Client: The target is the Mif2/CENP-C cupin domain-containing protein from Ixodes: MRNHVFTKQRRDVELLDGELRPVGKTAPVGLGLLVSTDHVTVGILRLLPSAVKGYSETRDHDTILLTTDNSVVVERRGSWEVLSRNSSSYICRGMPYSIRNISPAPAEVYIILVTPC

The starting minibinder is: MSRRRRILAEWRAEVRAALRGEGPRRFDPEASARRLVKRLDDDNDPDRPLTPGEVDLIIDIAIASARRLLEEEERR

In silico complex, binder last:
């Protein structure tokens, strides 16, 4: 029998960004939940143009960010990097970071939380 | 409108009210995010509860969003 768990249906959670703008039908920062096991949780972050996932951190999880078709800017501790399409970044637990979509199109970033052994 | 969407809309209204000075004297983004997640979990399908990882991810994103709003308001 094949592992069935990885086809879990996406569940969206719409959140406000820091601008409180009336953005029509969709929040500038959206989160979809894709899959979760005992050790790994995968979500997808949707950022409309100019949207920012502001600074926050996890205490208990390392984080992997994965881009697909779009680039975003990842900032941490006053430095920043462009996370180009099809790229990844690793953020240790306890490290505050932000993600900014500087492109004119919506960006999607997979967020993978990993429980350290 | 689904109950989950209502919960999110009420949370967004709470944040907006706080930024206009209409809400609690001191708005706490972490406390607000934890209340949001508890309401989402209470509304969850009992056959598909939110996992601890999903809860933590939602809390992280909610805190980030609320903190950014407060930072914008304080600079103003």
């Amino acid at each position: 029998m094949r592992n069935h768990v990885f086809t879990k249906q996406r569940r969206d959670v719409e959140l406000l960004d820091g601008e409180l703008r009336p953005v029509g039908k969709t929040a500038p920062v959206g989160l979809g939940l894709l899959v979760s096991t005992d050790h790994v949780t995968v979500g997808i972050l949707r950022l409309l143009p100019s949207a920012v996932k502001g600074y926050s951190e996890t205490r208990d999880h390392d984080t992997i960010l994965l881009t697909t078709d779009n680039s975003v800017v990842v900032e941490r501790r006053g430095s920043w990097e462009v996370l180009s399409r099809n790229s990844s970044s690793y953020i240790c637990r306890g490290m505050p970071y932000s993600i900014r979509n500087i492109s004119p199109a919506p960006a999607e970033v997979y967020i993978i939380l990993v429980t350290p052994c | 409108m689904s109950r989950r969407r209502r919960i999110l809309a009420e949370w967004r209204a709470e944040v907006r009210a706080a930024l206009r000075g209409e809400g609690p004297r001191r708005f706490d983004p972490e406390a607000s995010a934890r209340r949001l997640v508890k309401r989402l979990d209470d509304d969850n399908d009992p056959d598909r509860p939110l996992t601890p990882g999903e809860v933590d991810l939602i809390i992280d994103i909610a805190i980030a969003s609320a903190r950014r709003l407060l930072e914008e308001e304080e600079r103003r």

Consultant: Every structure and binding effect discussed here is computed rather than measured.

Client: Take Arg4 to Ala in the binder's first helix, where the arginine has no steady target contact. How does this mutant bind?

Consultant: It is predicted to bind much more weakly than the starting design, with no reliable placement on the target. The contacts do not explain this. Arg4 stays.

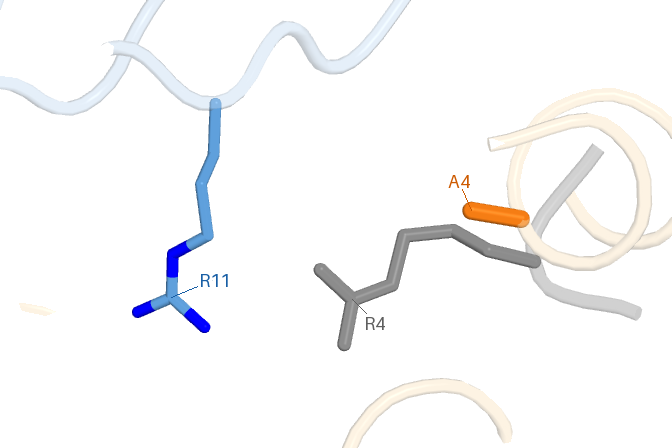
Arg4 to Ala overlaid on the earlier pose near target Arg11, with the old side chain gray, the new one orange and target residues blue. These views use one predicted model apiece and draw its polar contacts as dashes; the description keeps to bonds found in a majority of the models.

Client: Binder Gly53, in the third helix, grazes target Thr41 and Leu113. Does Gly53 to Ser help or hurt?

Consultant: It hurts badly in the prediction, and no dependable complex emerges. There may be too little room here for even a small side chain.

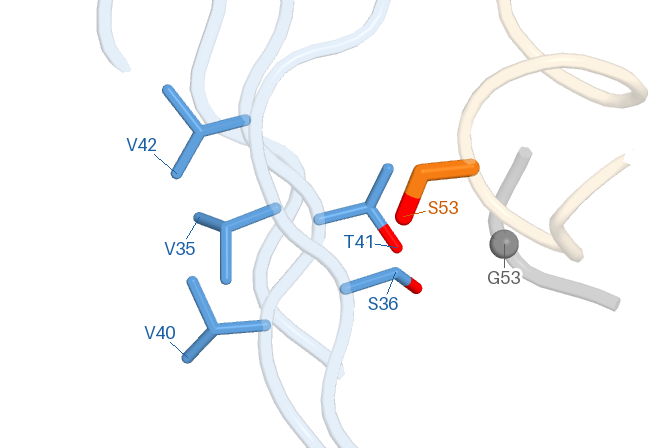
Gly53 to Ser overlaid on the earlier pose, with target Val35, Ser36 and Thr41.

Client: What about Leu50 to Gly, Glu54 to Gln and Ser65 to Val together? In the binder, loop residue Leu50 brushes target Leu33, Glu54 rests against target Leu33 and Ser36, and Ser65 has no steady partner. Better or worse?

Consultant: Far worse, as modelled, with the binding position left uncertain. A floppier loop, a lost charge or valine's poor fit to helices could each contribute, and this mutant cannot separate them.

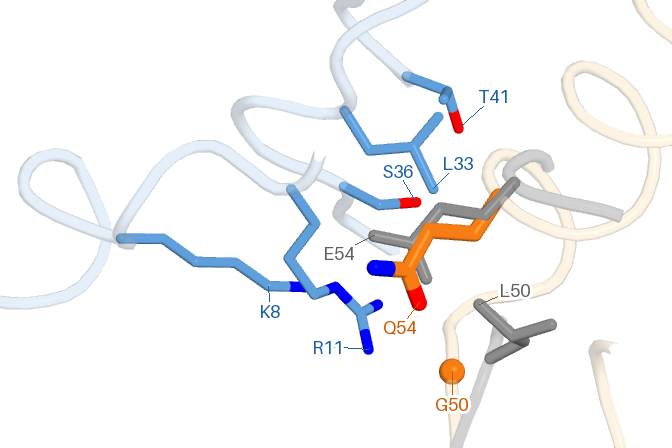
Glu54 to Gln and Leu50 to Gly overlaid on the earlier pose, with target Leu33, Ser36 and Thr41.

Client: How does Glu54 to Phe compare, changing only that third-helix contact with target Leu33 and Ser36?

Consultant: Expected binding is much weaker, and the mutant finds no convincing fit. Although leucine is an oily neighbor, a bulky ring probably suits the polar surroundings of target Ser36 poorly.

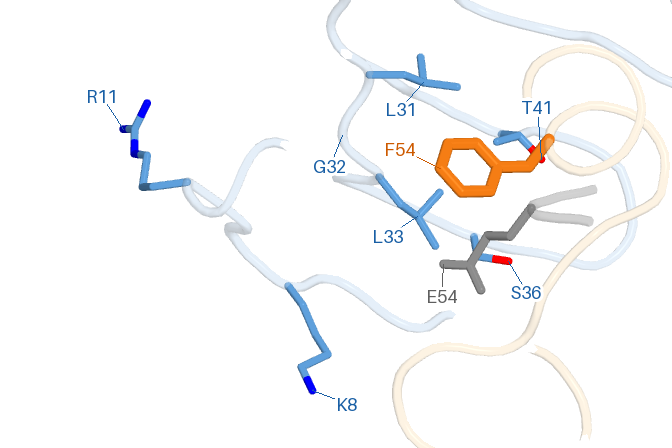
Glu54 to Phe, with target Leu33, Ser36 and Thr41.

Client: Further along that helix, binder Ala64 lies against target Lys53 and Gly54. Does Ala64 to Lys help?

Consultant: It is predicted to hurt greatly, leaving no trustworthy arrangement. Alanine lets a helix approach closely, whereas lysine likely crowds the spot and brings positive charge beside target Lys53.

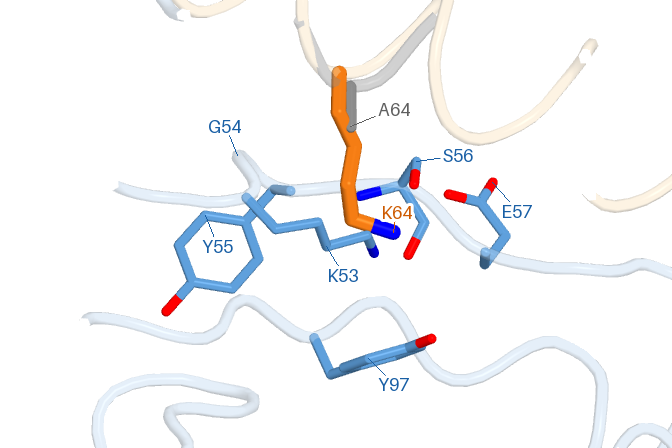
Ala64 to Lys overlaid on the earlier pose, with target Lys53, Gly54 and Tyr55.

Client: Binder Leu69, also in the third helix, leans on target Leu20. Would binding be better or worse after Leu69 to Arg?

Consultant: Much worse, by the prediction, and the binder has no clear placement. A charged group is presumably a poor substitute in a hydrophobic contact between leucines.

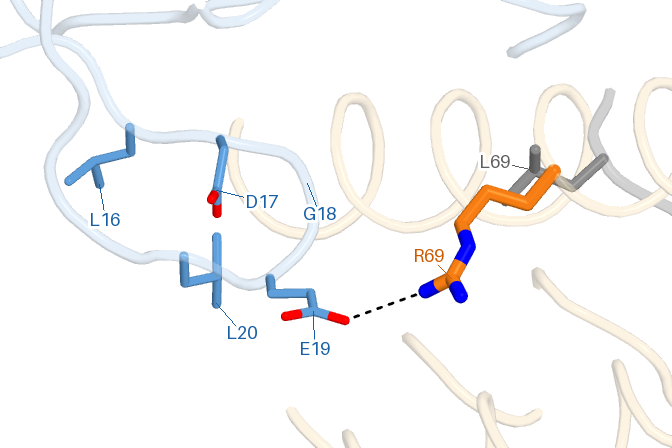
Leu69 to Arg, with target Gly18, Glu19 and Leu20.

Client: Consider Leu50 to Tyr, Ile59 to Arg and Ile61 to Phe. Binder Leu50 skims target Leu33. In the third helix, Ile59 has no steady contact, and Ile61 sits against target Leu31, Leu45 and Lys53. How does this mutant bind?

Consultant: It is predicted to bind more tightly and becomes the working design, with all three edits. Phe61 spreads over target Leu16, Asp17, Gly18, Val29, Gly30, Leu31 and Leu45. Binder Arg59 meets target Arg59, binder Arg48 reaches target His4, and Tyr50 has no lasting contact. A broad ring filling a largely hydrophobic patch is a plausible reason, though no edit is isolated.

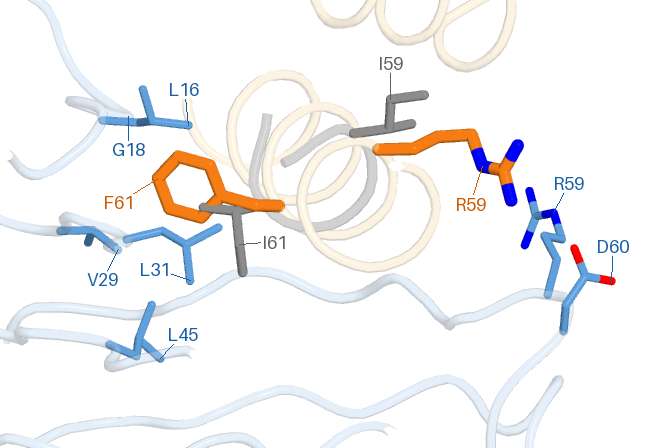
Ile61 to Phe and Ile59 to Arg, with target Leu16, Val29, Leu31, Leu45 and Arg59.

Client: Binder Glu54 now hydrogen bonds to target Ser36 while touching Leu33. Does Glu54 to Arg help or hurt?

Consultant: It hurts severely in the model. Arg54 still touches target Leu33, but the hydrogen bond goes and the binder shifts. In its first helix, Arg4 loses a salt bridge to target Glu14, and Leu8 leaves target Leu16. The longer, positive side chain apparently cannot replace the acid as an anchor.

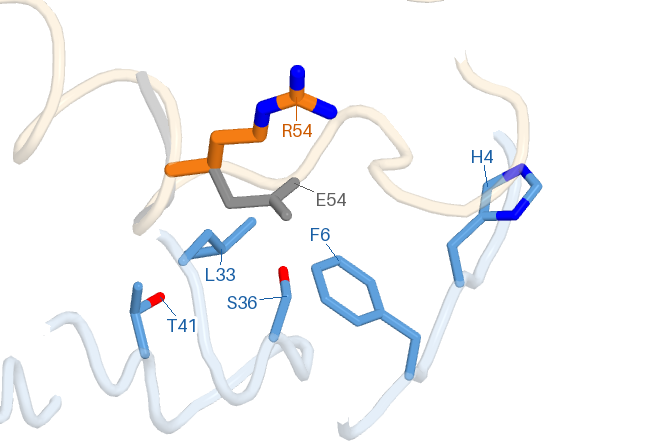
Glu54 to Arg, with target Leu33, Ser36 and Thr41.

Client: Binder Ile63, in the third helix, contacts target Ser56. Better or worse after Ile63 to Leu?

Consultant: Better, as computed, so Leu63 joins the working design. It keeps the Ser56 contact. Binder Arg59 trades its contact with target Arg59 for a hydrogen bond to the backbone of target Glu57, while binder Arg48 leaves target His4. Leucine favors helices more than isoleucine does and may seat this stretch better along the target loop.

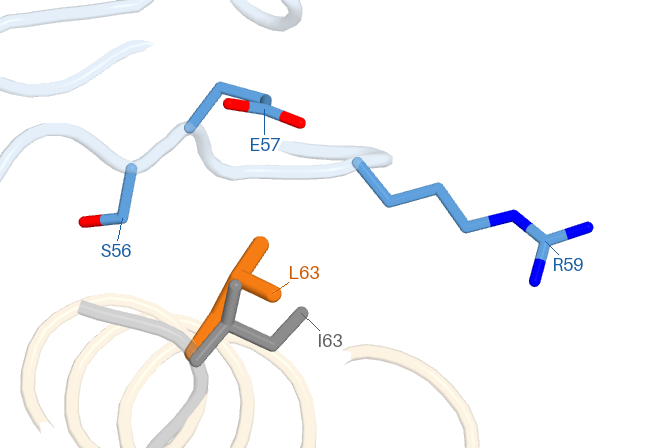
Ile63 to Leu, with target Ser56, Glu57 and Arg59.

Client: How do Arg16 to Tyr, Leu40 to Phe and Arg48 to Leu compare? These binder residues, in the first helix, second helix and a loop, only graze target Leu20, Leu16 and Val5, respectively.

Consultant: The mutant is expected to bind more weakly than the working design. Contacts remain glancing: Tyr16 with target Glu19 and Leu20, Phe40 with target Val13, and Leu48 with target Lys8. Binder Arg12 loses target Gly18, and binder Arg59 comes close to the like-charged target Arg59. The added hydrophobic surface seems to find nowhere to bury itself.

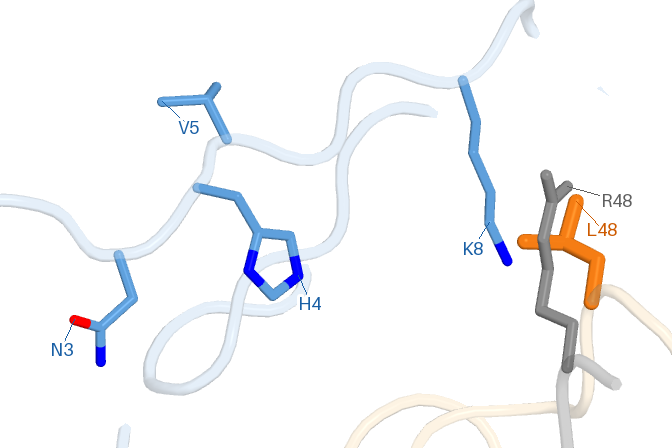
Arg48 to Leu, with target His4, Val5 and Lys8.

Client: Take Arg5 to Gln, Asp56 to Asn and Ile58 to Met. Binder Arg5 brushes target Glu14, and Ile58 touches target Leu16. Binder Asp56 lies by target Thr58 and hydrogen bonds to the target backbone from Arg59 to His61, as well as to the His61 side chain. Help or hurt?

Consultant: They hurt substantially in the prediction. The binder shifts, Asn56 merely touches target His61, Met58 moves to target Leu20 and Leu33, and Gln5 has no steady partner. Binder Glu54 and Arg59 also lose their hydrogen bonds. A carboxylate accepts bonds from backbone NH groups better than an amide does, so Asn56 is a reasonable suspect, but an unproven one.

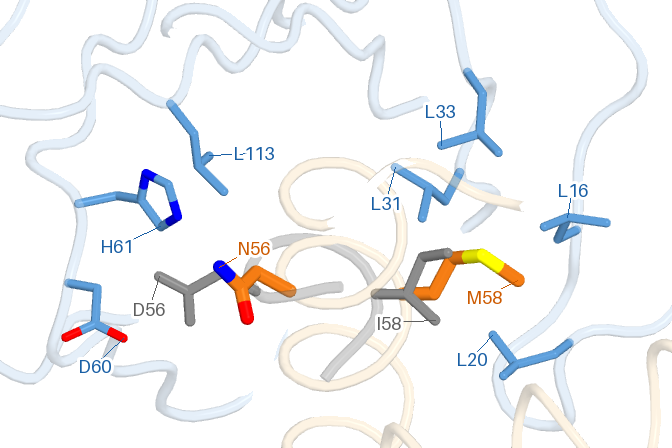
Asp56 to Asn and Ile58 to Met, with target Leu20, Leu33, Asp60 and His61.

Client: Binder Leu57, in the third helix, nestles against target Leu31, Ile111 and Leu113. Better or worse after Leu57 to Glu?

Consultant: Far worse, according to the model, with no credible docking. Those strand residues form an oily surface, where burying a charge is likely costly.

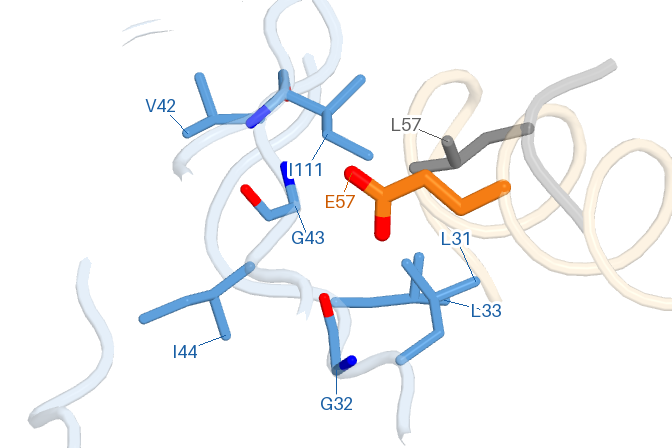
Leu57 to Glu overlaid on the earlier pose, with target Leu31, Leu33 and Ile111.

Client: How does Glu54 to Asp bind, shortening the binder acid that touches target Leu33 and hydrogen bonds to Ser36?

Consultant: More weakly in the prediction, though the loss is smaller than with Phe or Arg. Asp54 keeps the Leu33 contact and the Ser36 bond and adds hydrogen bonds to target Thr41, so the contacts alone do not explain it. Perhaps the acid matters most, with glutamate offering better reach and helix stability.

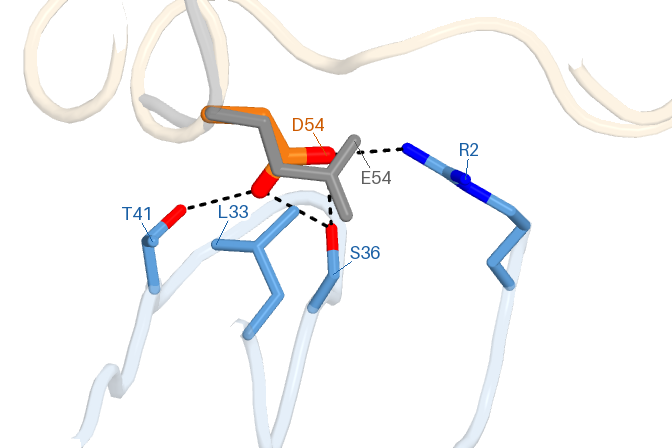
Glu54 to Asp, with target Leu33, Ser36 and Thr41.

Client: Binder Gly21, in the first helix, has no steady target contact. Does Gly21 to Arg help or hurt?

Consultant: It is predicted to help, and the working design takes Arg21. The arginine has no steady contact either. Elsewhere, binder Arg5 gains a salt bridge to target Asp17, binder Asp60 hydrogen bonds to target Tyr97, and binder Phe61 touches target Gly18 as binder Arg12 leaves it. The effect looks indirect, possibly because replacing flexible glycine steadies the helix.

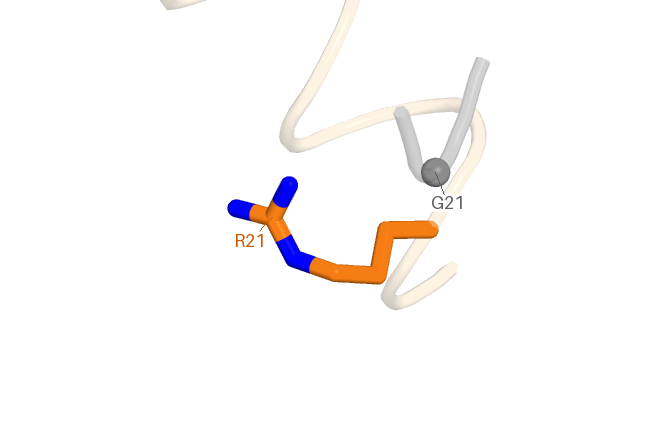
Gly21 to Arg, with no target residue near enough to draw.

Client: What about Arg5 to Glu, Ser65 to Thr and Glu74 to Arg? Binder Arg5 pairs with target Asp17 and lies near target Arg21. In the binder's third helix, Ser65 hydrogen bonds to the backbone of target Gly18, and Glu74 has no steady partner. Better or worse?

Consultant: Worse, as modelled. Glu5 loses the salt bridge, Thr65 keeps the hydrogen bond, and Arg74 stays unengaged. Binder Leu40 gains target Leu16, but binder Ala64 and Arg68 lose contacts around target Val52 to Gly54. Reversing the charge opposite target Asp17 may contribute, though the blame cannot be assigned.

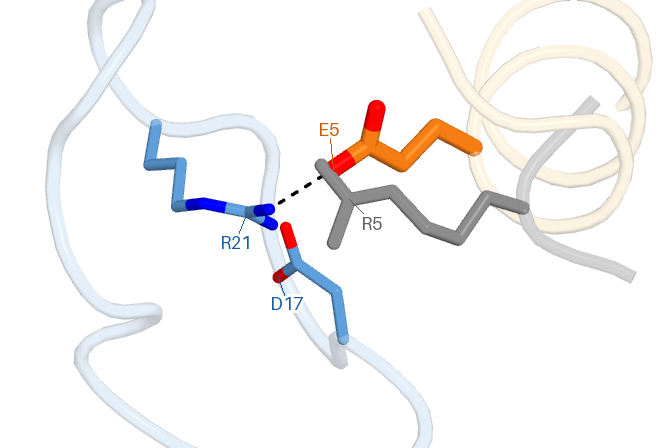
Arg5 to Glu, with target Asp17 and Arg21.

Client: How does a mutant with Arg5 to Phe, Arg16 to Lys and Arg67 to Ile bind? Binder Arg5 has that Asp17 bridge, and Arg16 skims target Leu20. Binder Arg67 pairs with target Glu57 and hydrogen bonds to the backbone of target Tyr55.

Consultant: Predicted binding is much weaker. Phe5 lies on target Glu14 and Gly18, Lys16 has no stable contact, and Ile67 only grazes target Tyr55. Both salt bridges vanish, and binder Asp56 loses part of its hold on the target loop. Hydrophobic side chains probably cannot replace those charge pairs, although their separate effects are unknown.

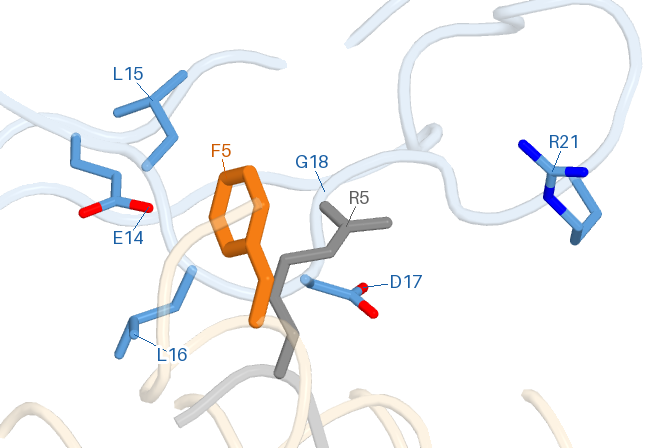
Arg5 to Phe, with target Glu14, Asp17 and Gly18.

Client: Does Glu74 to Arg alone help or hurt, given that this binder glutamate has no steady contact?

Consultant: It hurts heavily in the prediction, even more than the combination containing it. Arg74 remains unengaged. Some packing appears elsewhere, such as binder Tyr50 on target Leu33, but binder Asp56 loses target Thr58 and its backbone bond to target Arg59. The contacts do not reveal why so remote an edit does this.

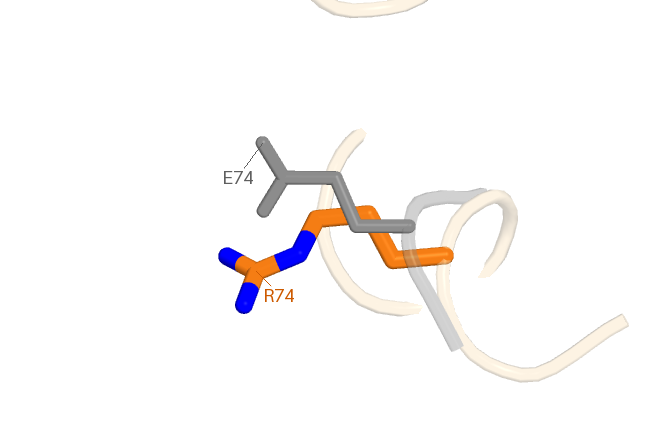
Glu74 to Arg, with the old binder overlaid on the new pose and no target residue near enough to draw.

Client: Binder Phe61 covers the target patch that includes Leu16, Val29, Leu31 and Leu45. Better or worse after Phe61 to Leu?

Consultant: Much worse, as computed, with no reliable pose. This suggests that the working design depends on the ring. Isoleucine does permit a pose in the starting design, so side-chain shape or the surrounding edits may matter along with size.

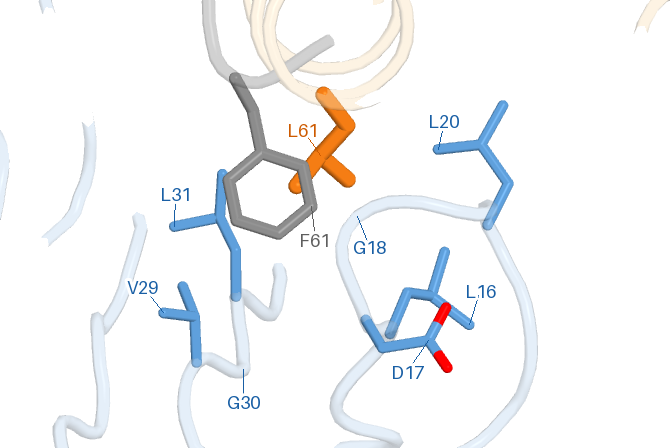
Phe61 to Leu, with target Leu16, Val29 and Leu31.

Client: Which design comes out best overall?

Consultant: The one carrying Gly21 to Arg, Leu50 to Tyr, Ile59 to Arg, Ile61 to Phe and Ile63 to Leu. It is predicted to bind far better than the start, with a confidently modelled interface: MSRRRRILAEWRAEVRAALRREGPRRFDPEASARRLVKRLDDDNDPDRPYTPGEVDLIRDFALASARRLLEEEERR

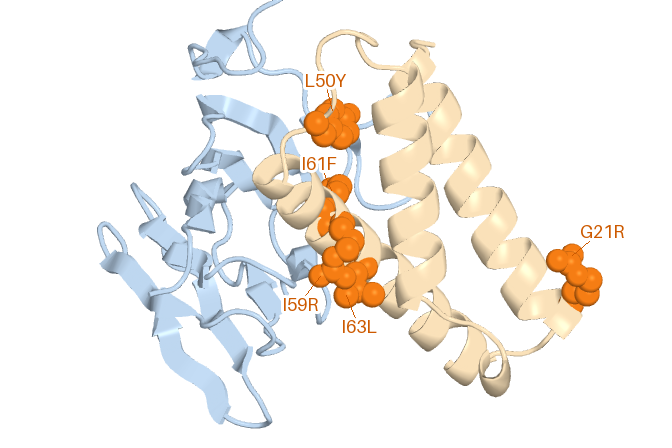
The whole final complex, with the target pale blue, the binder pale orange and side chains differing from the start as orange spheres.

Client: What does this target want from a binder?

Consultant: The predictions favor a hydrophobic center on the binder's third helix: Leu57 against target Leu31, Leu33, Ile111 and Leu113, and aromatic Phe61 over target Leu16, Val29, Leu31 and Leu45. They favor little bulk at binder positions 53 and 64, and leucine at 63 and 69.

Around that center, the preferred design uses binder acids: Glu54 at target Ser36, Asp56 at the target loop from Thr58 to His61, and Asp60 at target Lys53, Ser56 and Tyr97. Binder Arg4, Arg5, Arg67 and Arg68 pair with target Glu14, Asp17, Glu57 and Glu19, respectively. Of these charged residues, only Glu54 and Arg4 are changed in isolation.

The predictions argue against putting charge into hydrophobic contacts, crowding close approaches, replacing the acid at binder position 54 or shrinking the ring at 61. They also caution against treating residues without contacts as free to change, since binder positions 21 and 74 both alter predicted binding from outside the interface.